Mutating a Minibinder Against a Phasin Domain

The target was a bacterial phasin domain-containing protein, or possibly one domain of it. Its binding site was a long, mostly helical surface of both nonpolar and polar side chains.

Target sequence: MNASVMGNLEDFQSMGKDNVDAMVQSSKILTKGMEDLTRAFFDLAQNSVEQSVAVSQAMLKAKTLKEVTDMQNDLVKKSFDQFVAEGTKLSELSVKVANDAAEPLTSRMNEVASRFSASA

Starting binder, 68 residues: DKKIKVLIVLFNVLKGIFIVFGAIYVFYPLYPGDDESEEKAKKILEEFIEKTLKKFSKLFEEIEEVLN

Computed backbone of the complex, before any changes:
Amino acid sequence: MNASVMGNLEDFQSMGKDNVDAMVQSSKILTKGMEDLTRAFFDLAQNSVEQSVAVSQAMLKAKTLKEVTDMQNDLVKKSFDQFVAEGTKLSELSVKVANDAAEPLTSRMNEVASRFSASA
Amino acid sequence: DKKIKVLIVLFNVLKGIFIVFGAIYVFYPLYPGDDESEEKAKKILEEFIEKTLKKFSKLFEEIEEVLN
Repeated sequence: MNASVMGNLEDFQSMGKDNVDAMVQSSKILTKGMEDLTRAFFDLAQNSVEQSVAVSQAMLKAKTLKEVTDMQNDLVKKSFDQFVAEGTKLSELSVKVANDAAEPLTSRMNEVASRFSASA
Repeated sequence: DKKIKVLIVLFNVLKGIFIVFGAIYVFYPLYPGDDESEEKAKKILEEFIEKTLKKFSKLFEEIEEVLN
């Protein structure tokens, strides 16, 4: 192998290592983001259960059926409003995680494209 | 009156049970493939189940008090 071919091989191996490193970094970001999404999702579920239980406990202490019916209607409305609001936040977190995980890969693609353009 | 009140509360308990199973069902396909991430995800699930069972246990005690 001449020196030019050996130099190209080392550059090619370094580029491959950089791509593998970007994949590892993206995977770590995705794993952390999935943990955050999982925790947020179970927090939503836990809040919904706790709200239902708390209102049910209050219903057991209510003296009239009208009070219980009013509490049930309020619970349904608040649960729906909270589901929409928290679902929106979860969706926004999902997009952020996807973008953050993609960034190392996009950076590598831009670097490769930039080297190709400079070469041309 | 008293029976109707308990029936509405039991309906909300059933709804809570469906939320728990729904969350577990959605979570299961997201289970990570590596040991370290799996342990973290399992811990989150265990905390959720423990908190939920504690809340249901307390509510059932209060239902028994009303019925007695």

The binder laid two helices along this site. Each candidate was made from the best design so far, called the reference, and its mutations were kept only if it improved on that design. All structures and effects on binding were computed, and none was measured.

The first candidate combined Ile4 to Val, Val9 to Leu and Phe27 to Lys, a large setback for predicted binding. In the reference, Ile4 touched target Leu65, Val9 sat against target Ser56, Met59 and Leu60, and Phe27 met target Thr38 and Phe42. The candidate could not be placed reliably, although a charged lysine would plausibly suit that last patch poorly.

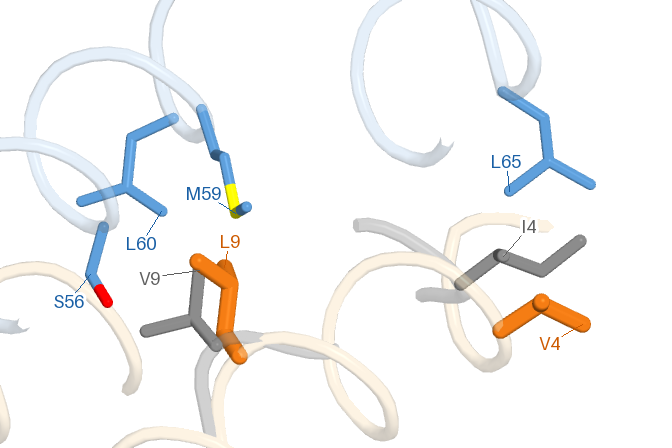
Binder Val9 to Leu and Ile4 to Val near target Ser56, Met59, Leu60 and Leu65, with old side chains gray, new ones orange and target residues blue. Throughout, dashed lines are the polar contacts of just the one model drawn; the text follows the consensus of the predictions, so the two can differ.

Ala23 to Leu, Ile44 to Glu and Glu62 to Asp were predicted to make the binder less potent. No dependable arrangement emerged. Ala23 and Ile44 had both rested on target Phe42, so added bulk or charge beside that ring may have hurt, as may shortening Glu62, which had hydrogen-bonded to target Gln57.

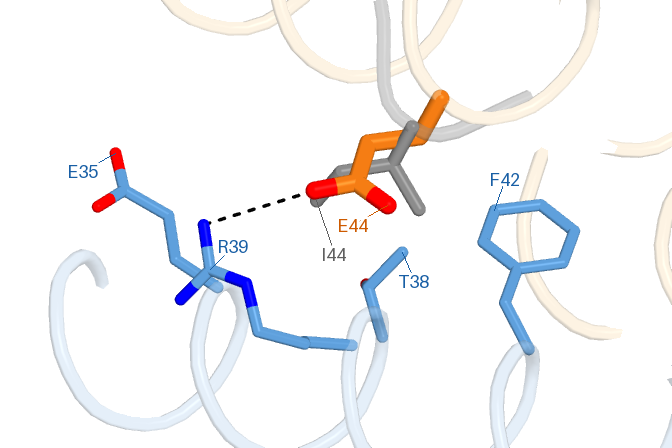
Binder Ile44 to Glu near target Glu35, Thr38, Arg39 and Phe42.

Val9 to Gln, Ile44 to Glu and Phe56 to Tyr were flagged for a large predicted loss of affinity. Each added polarity to a nonpolar contact, including that of Phe56 with target Val53. Burying polar groups is costly, but the complex was too uncertain to confirm this explanation.

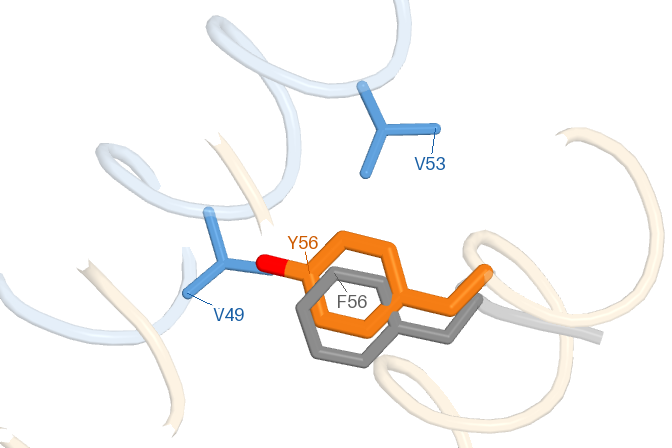
Binder Phe56 to Tyr, laid onto the earlier design's pose, near target Val49 and Val53.

With Phe11 to Thr and Ile19 to Leu, the binder was expected to stick about as tightly as before. Phe11 had only brushed target Gln72, and threonine made no lasting contact. Leu19 gave up the close fit of Ile19 against target Ala45 and Val49, but binder Phe48 and Thr52 now reached Val49, perhaps compensating. Neither mutation was kept.

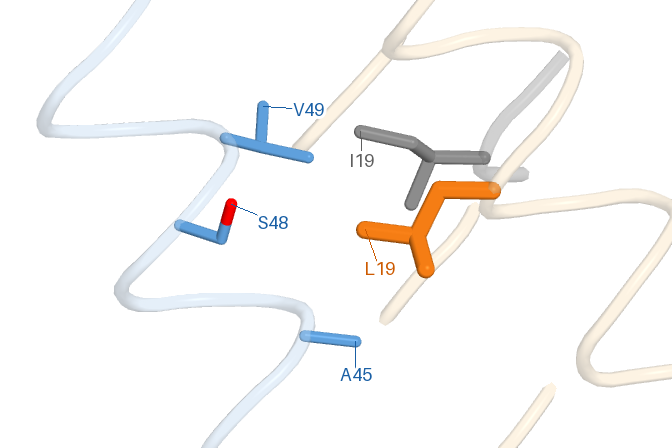
Binder Ile19 to Leu near target Ala45, Ser48 and Val49.

Val9 to Trp, Leu30 to Val and Phe48 to Tyr gave a steep fall in predicted affinity. The binder's position was unresolved. Tryptophan may have been too large for the place valine occupied, or the tyrosine hydroxyl may have disturbed the fit of Phe48 against target Phe42, Ala45 and Gln46.

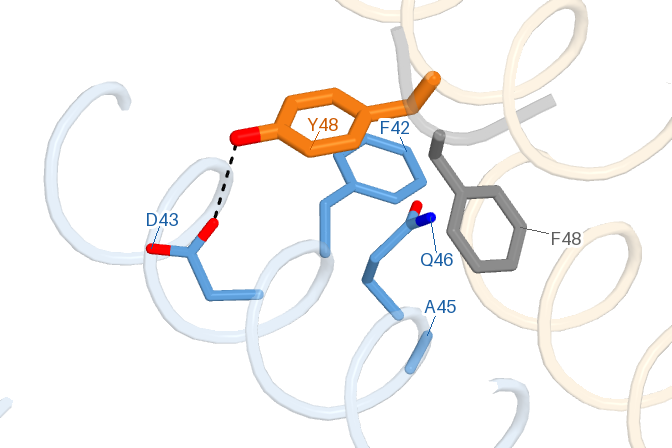
Binder Phe48 to Tyr near target Phe42, Asp43, Ala45 and Gln46.

The candidate with Phe27 to Met and Ile63 to Phe was expected to bind less avidly than the reference. The old side chains had lain against target Phe42 and Leu60, respectively. Both replacements were nonpolar, suggesting that shape mattered too, though there was no trustworthy structure to inspect.

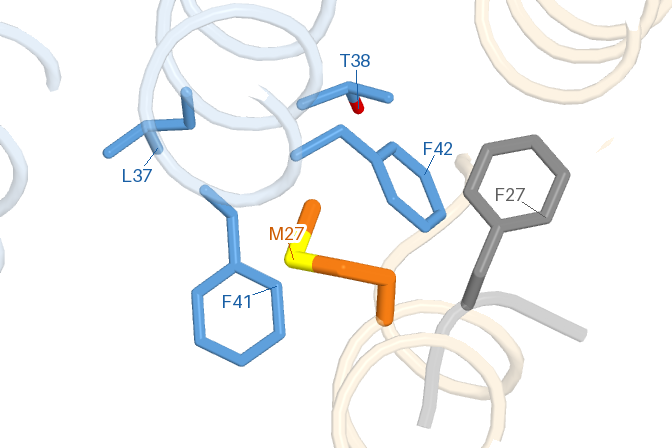
Binder Phe27 to Met near target Leu37, Thr38, Phe41 and Phe42.

Introduced together, Ile8 to Pro, Ser37 to Leu and Ile63 to Val improved predicted binding. Ser37 had merely grazed target Thr31, whereas leucine settled against target Met34 and Glu35, plausibly burying more nonpolar surface. Pro8 still met target Met59 and Val68, and Val63 still met target Leu60. Hydrogen bonds appeared from binder Asn12 to target Ser56 and from binder Lys15 to target Ser52 and Ser79, perhaps because proline adjusted the first helix. No mutation could be credited alone, and all three entered the new reference.

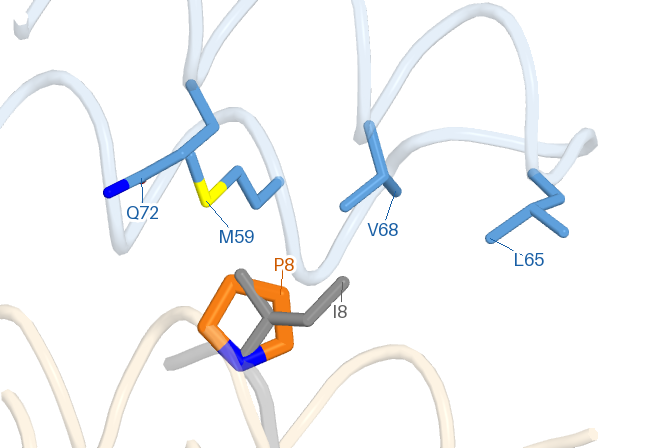
Binder Ile8 to Pro near target Met59, Leu65, Val68 and Gln72.

Lys40 to Ala, Leu45 to Ile and Lys51 to Arg left predicted potency about the same. Ile45 and Arg51 preserved contact with target Phe42 and Gln46, respectively. Ala40 still touched target Glu35 but lost the salt bridge, which therefore seemed dispensable. The reference stood.

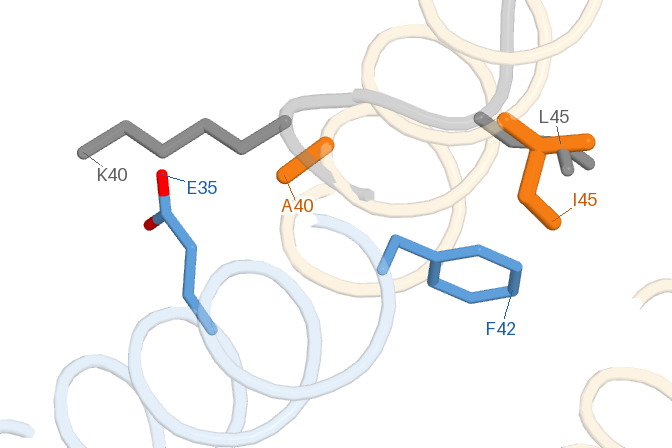
Binder Lys40 to Ala and Leu45 to Ile near target Glu35 and Phe42.

Pro8 to Ile, Lys15 to Phe and Phe56 to Leu signalled a loss of computed affinity. Phenylalanine could not replace the hydrogen bonds of Lys15 to target Ser52 and Ser79, and the bond from binder Asn12 to target Ser56 also vanished. These polar losses offered one explanation, but Ile8 also let go of target Met59, and Leu56 of target Val53.

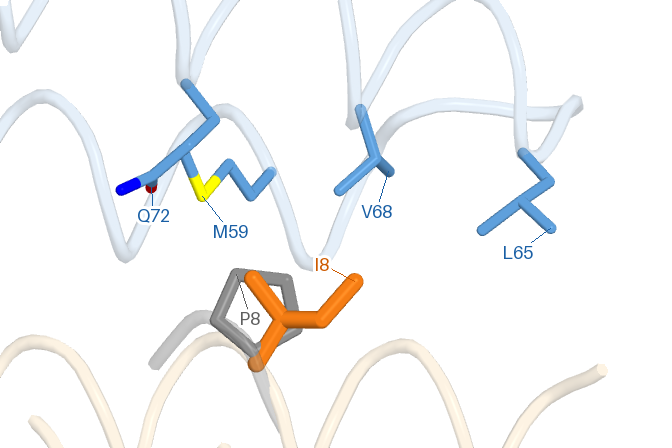
Binder Pro8 to Ile near target Met59, Leu65, Val68 and Gln72.

Leu59 to Thr and Glu62 to Asn were predicted to make the binder stick far less tightly. Leu59 had lain along target Ser56 and Gln57, while Glu62 hydrogen-bonded to Gln57. The shorter replacements may have fallen short of these partners, though the candidate could not be positioned with confidence.

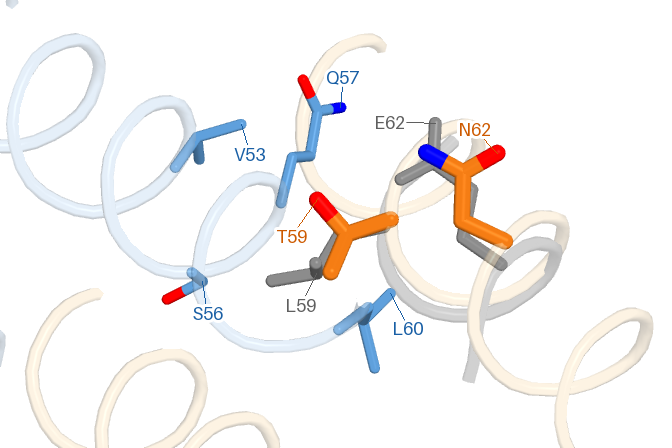
Binder Leu59 to Thr and Glu62 to Asn near target Val53, Ser56, Gln57 and Leu60.

Val9 to Ser, Leu37 to Met and Lys58 to His brought a large loss of predicted affinity. Ser9 hydrogen-bonded to target Ser56 but no longer covered target Met59 and Leu60, and binder Lys15 lost its hydrogen bonds. New polar contacts, including one from His58 to target Gln57, apparently could not make up the difference.

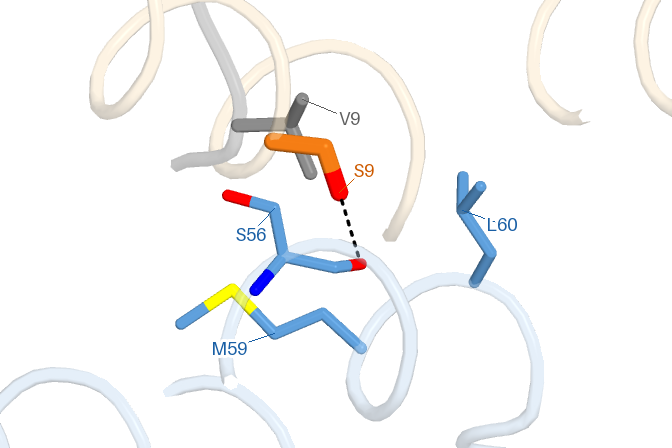
Binder Val9 to Ser near target Ser56, Met59 and Leu60.

With Lys40 to Glu, Leu59 to Arg and Glu62 to Gln, the binder was expected to bind far less avidly. No reliable complex was obtained. Judging from the reference, Glu40 would have faced a like charge on target Glu35, and Arg59 would have put a charge where leucine had packed.

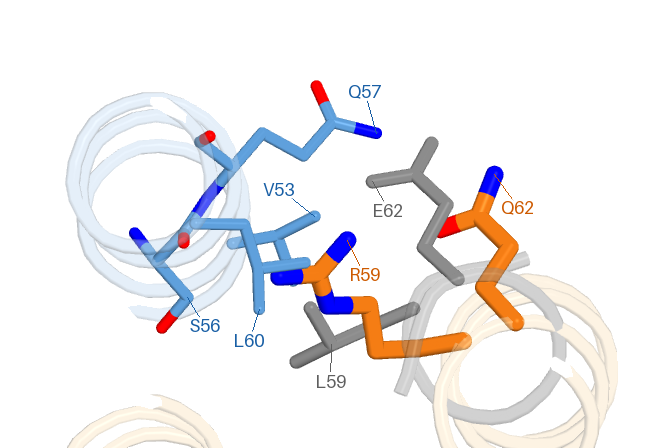
Binder Leu59 to Arg and Glu62 to Gln near target Val53, Ser56, Gln57 and Leu60.

Ile44 to Met and Lys55 to Leu were an improvement for modelled binding. Their partners were unchanged: target Thr38, Arg39 and Phe42 for Met44, and target Glu50 and Val53 for Leu55. Flexible methionine may have fitted more closely, and leucine may have suited the nonpolar Val53 better than lysine did. Both were carried forward.

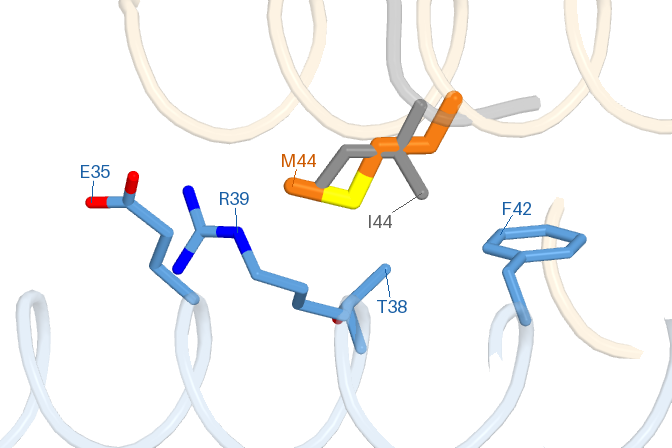
Binder Ile44 to Met near target Glu35, Thr38, Arg39 and Phe42.

Lys51 to Met, Thr52 to Asp and Lys58 to Leu lowered predicted potency. Met51 stayed on target Gln46, and Asp52 gained a hydrogen bond to it while remaining against target Val49. The contacts did not clearly explain the loss, though a carboxylate beside valine may have been costly.

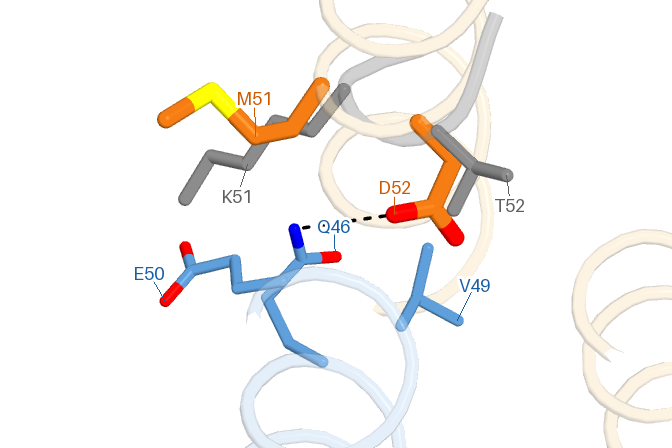
Binder Thr52 to Asp and Lys51 to Met near target Gln46, Val49 and Glu50.

Phe56 to Leu, Phe60 to Leu and Glu62 to Gln were flagged for a predicted gain in affinity and became part of the reference. Leu56 only skimmed target Val53, position 60 had no persistent target contact before or after, and Gln62 kept the hydrogen bond to target Gln57, so the contacts left the gain unexplained. Leu56 and Gln62 had each appeared in a losing candidate, showing why a group's outcome cannot be assigned to every member.

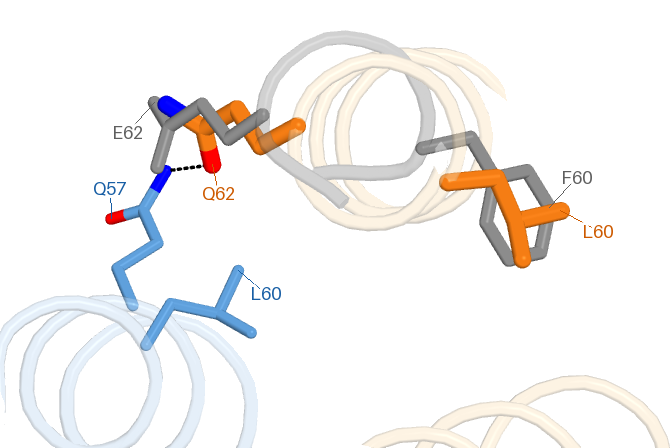
Binder Glu62 to Gln and Phe60 to Leu near target Gln57 and Leu60.

Val9 to Ala and Lys51 to Arg were predicted to loosen the binder's grip greatly. Alanine scarcely reached target Ser56 and Leu60 and lost Met59. Arg51 still met target Gln46 and had been tolerated in an earlier combination, so the smaller side chain at position 9 was the likelier cause.

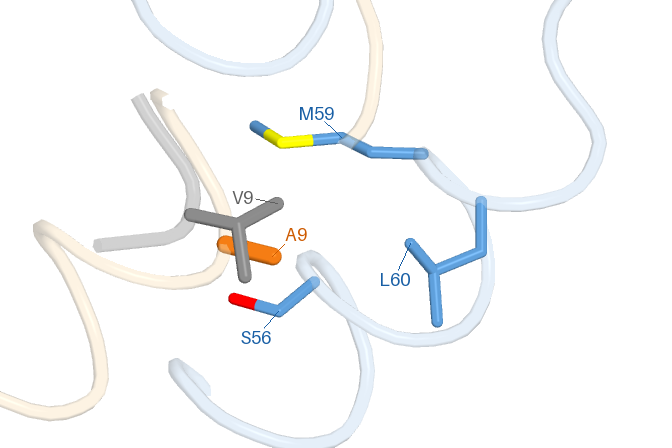
Binder Val9 to Ala near target Ser56, Met59 and Leu60.

Ile4 to Phe, Ala41 to Leu and Phe48 to Asp led to a large drop in predicted affinity. Phe4 spread over target Lys63, Thr64, Leu65 and Val68, and Leu41 reached target Glu35. However, Asp48 made only glancing contact where phenylalanine had covered target Phe42, Ala45, Gln46 and Val49. Trading that ring for a charge probably outweighed the additions.

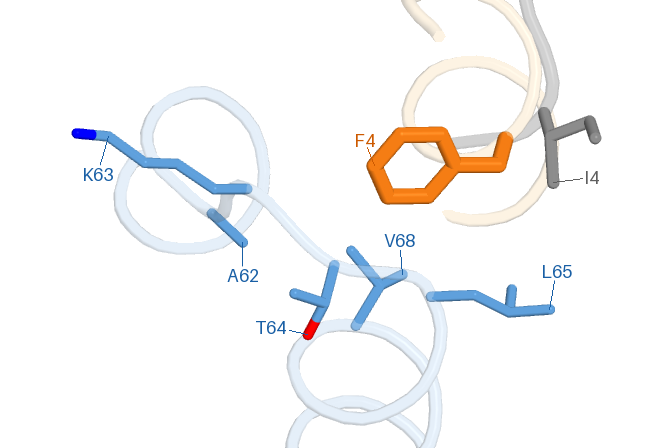
Binder Ile4 to Phe near target Ala62, Lys63, Thr64, Leu65 and Val68.

The best design thus carried Ile8 to Pro, Ser37 to Leu, Ile44 to Met, Lys55 to Leu, Phe56 to Leu, Phe60 to Leu, Glu62 to Gln and Ile63 to Val. It was predicted to bind far better than the starting binder, through a confidently modelled interface.

Its sequence: DKKIKVLPVLFNVLKGIFIVFGAIYVFYPLYPGDDELEEKAKKMLEEFIEKTLKLLSKLLEQVEEVLN

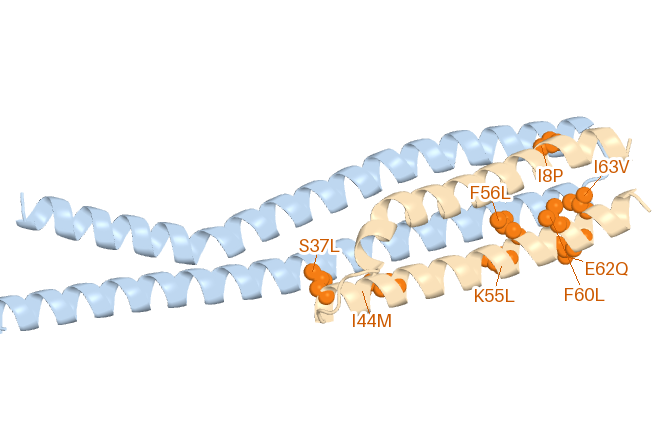
The whole final complex, with the target pale blue, the binder pale orange and side chains that differ from the start as orange spheres.

The predictions favored a binder with well-fitted nonpolar side chains along the whole site. They pointed most consistently to valine at position 9, against target Ser56, Met59 and Leu60: every candidate with a smaller, larger or polar residue there fared far worse, although each carried other mutations. They also favored phenylalanines at 27 and 48 and methionine at 44 around target Phe42, leucine at 37 against target Met34, and leucines at 55 and 59 around target Val53. Proline at 8 and valine at 63 accompanied this packing, as did hydrogen bonds from binder Asn12 to target Ser56 and Gln72, Lys15 to target Ser52, and Gln62 to target Gln57. The predictions disfavored candidates that put charges at binder positions 27, 44, 48 or 59, or that gained hydrogen bonds at the expense of nonpolar packing.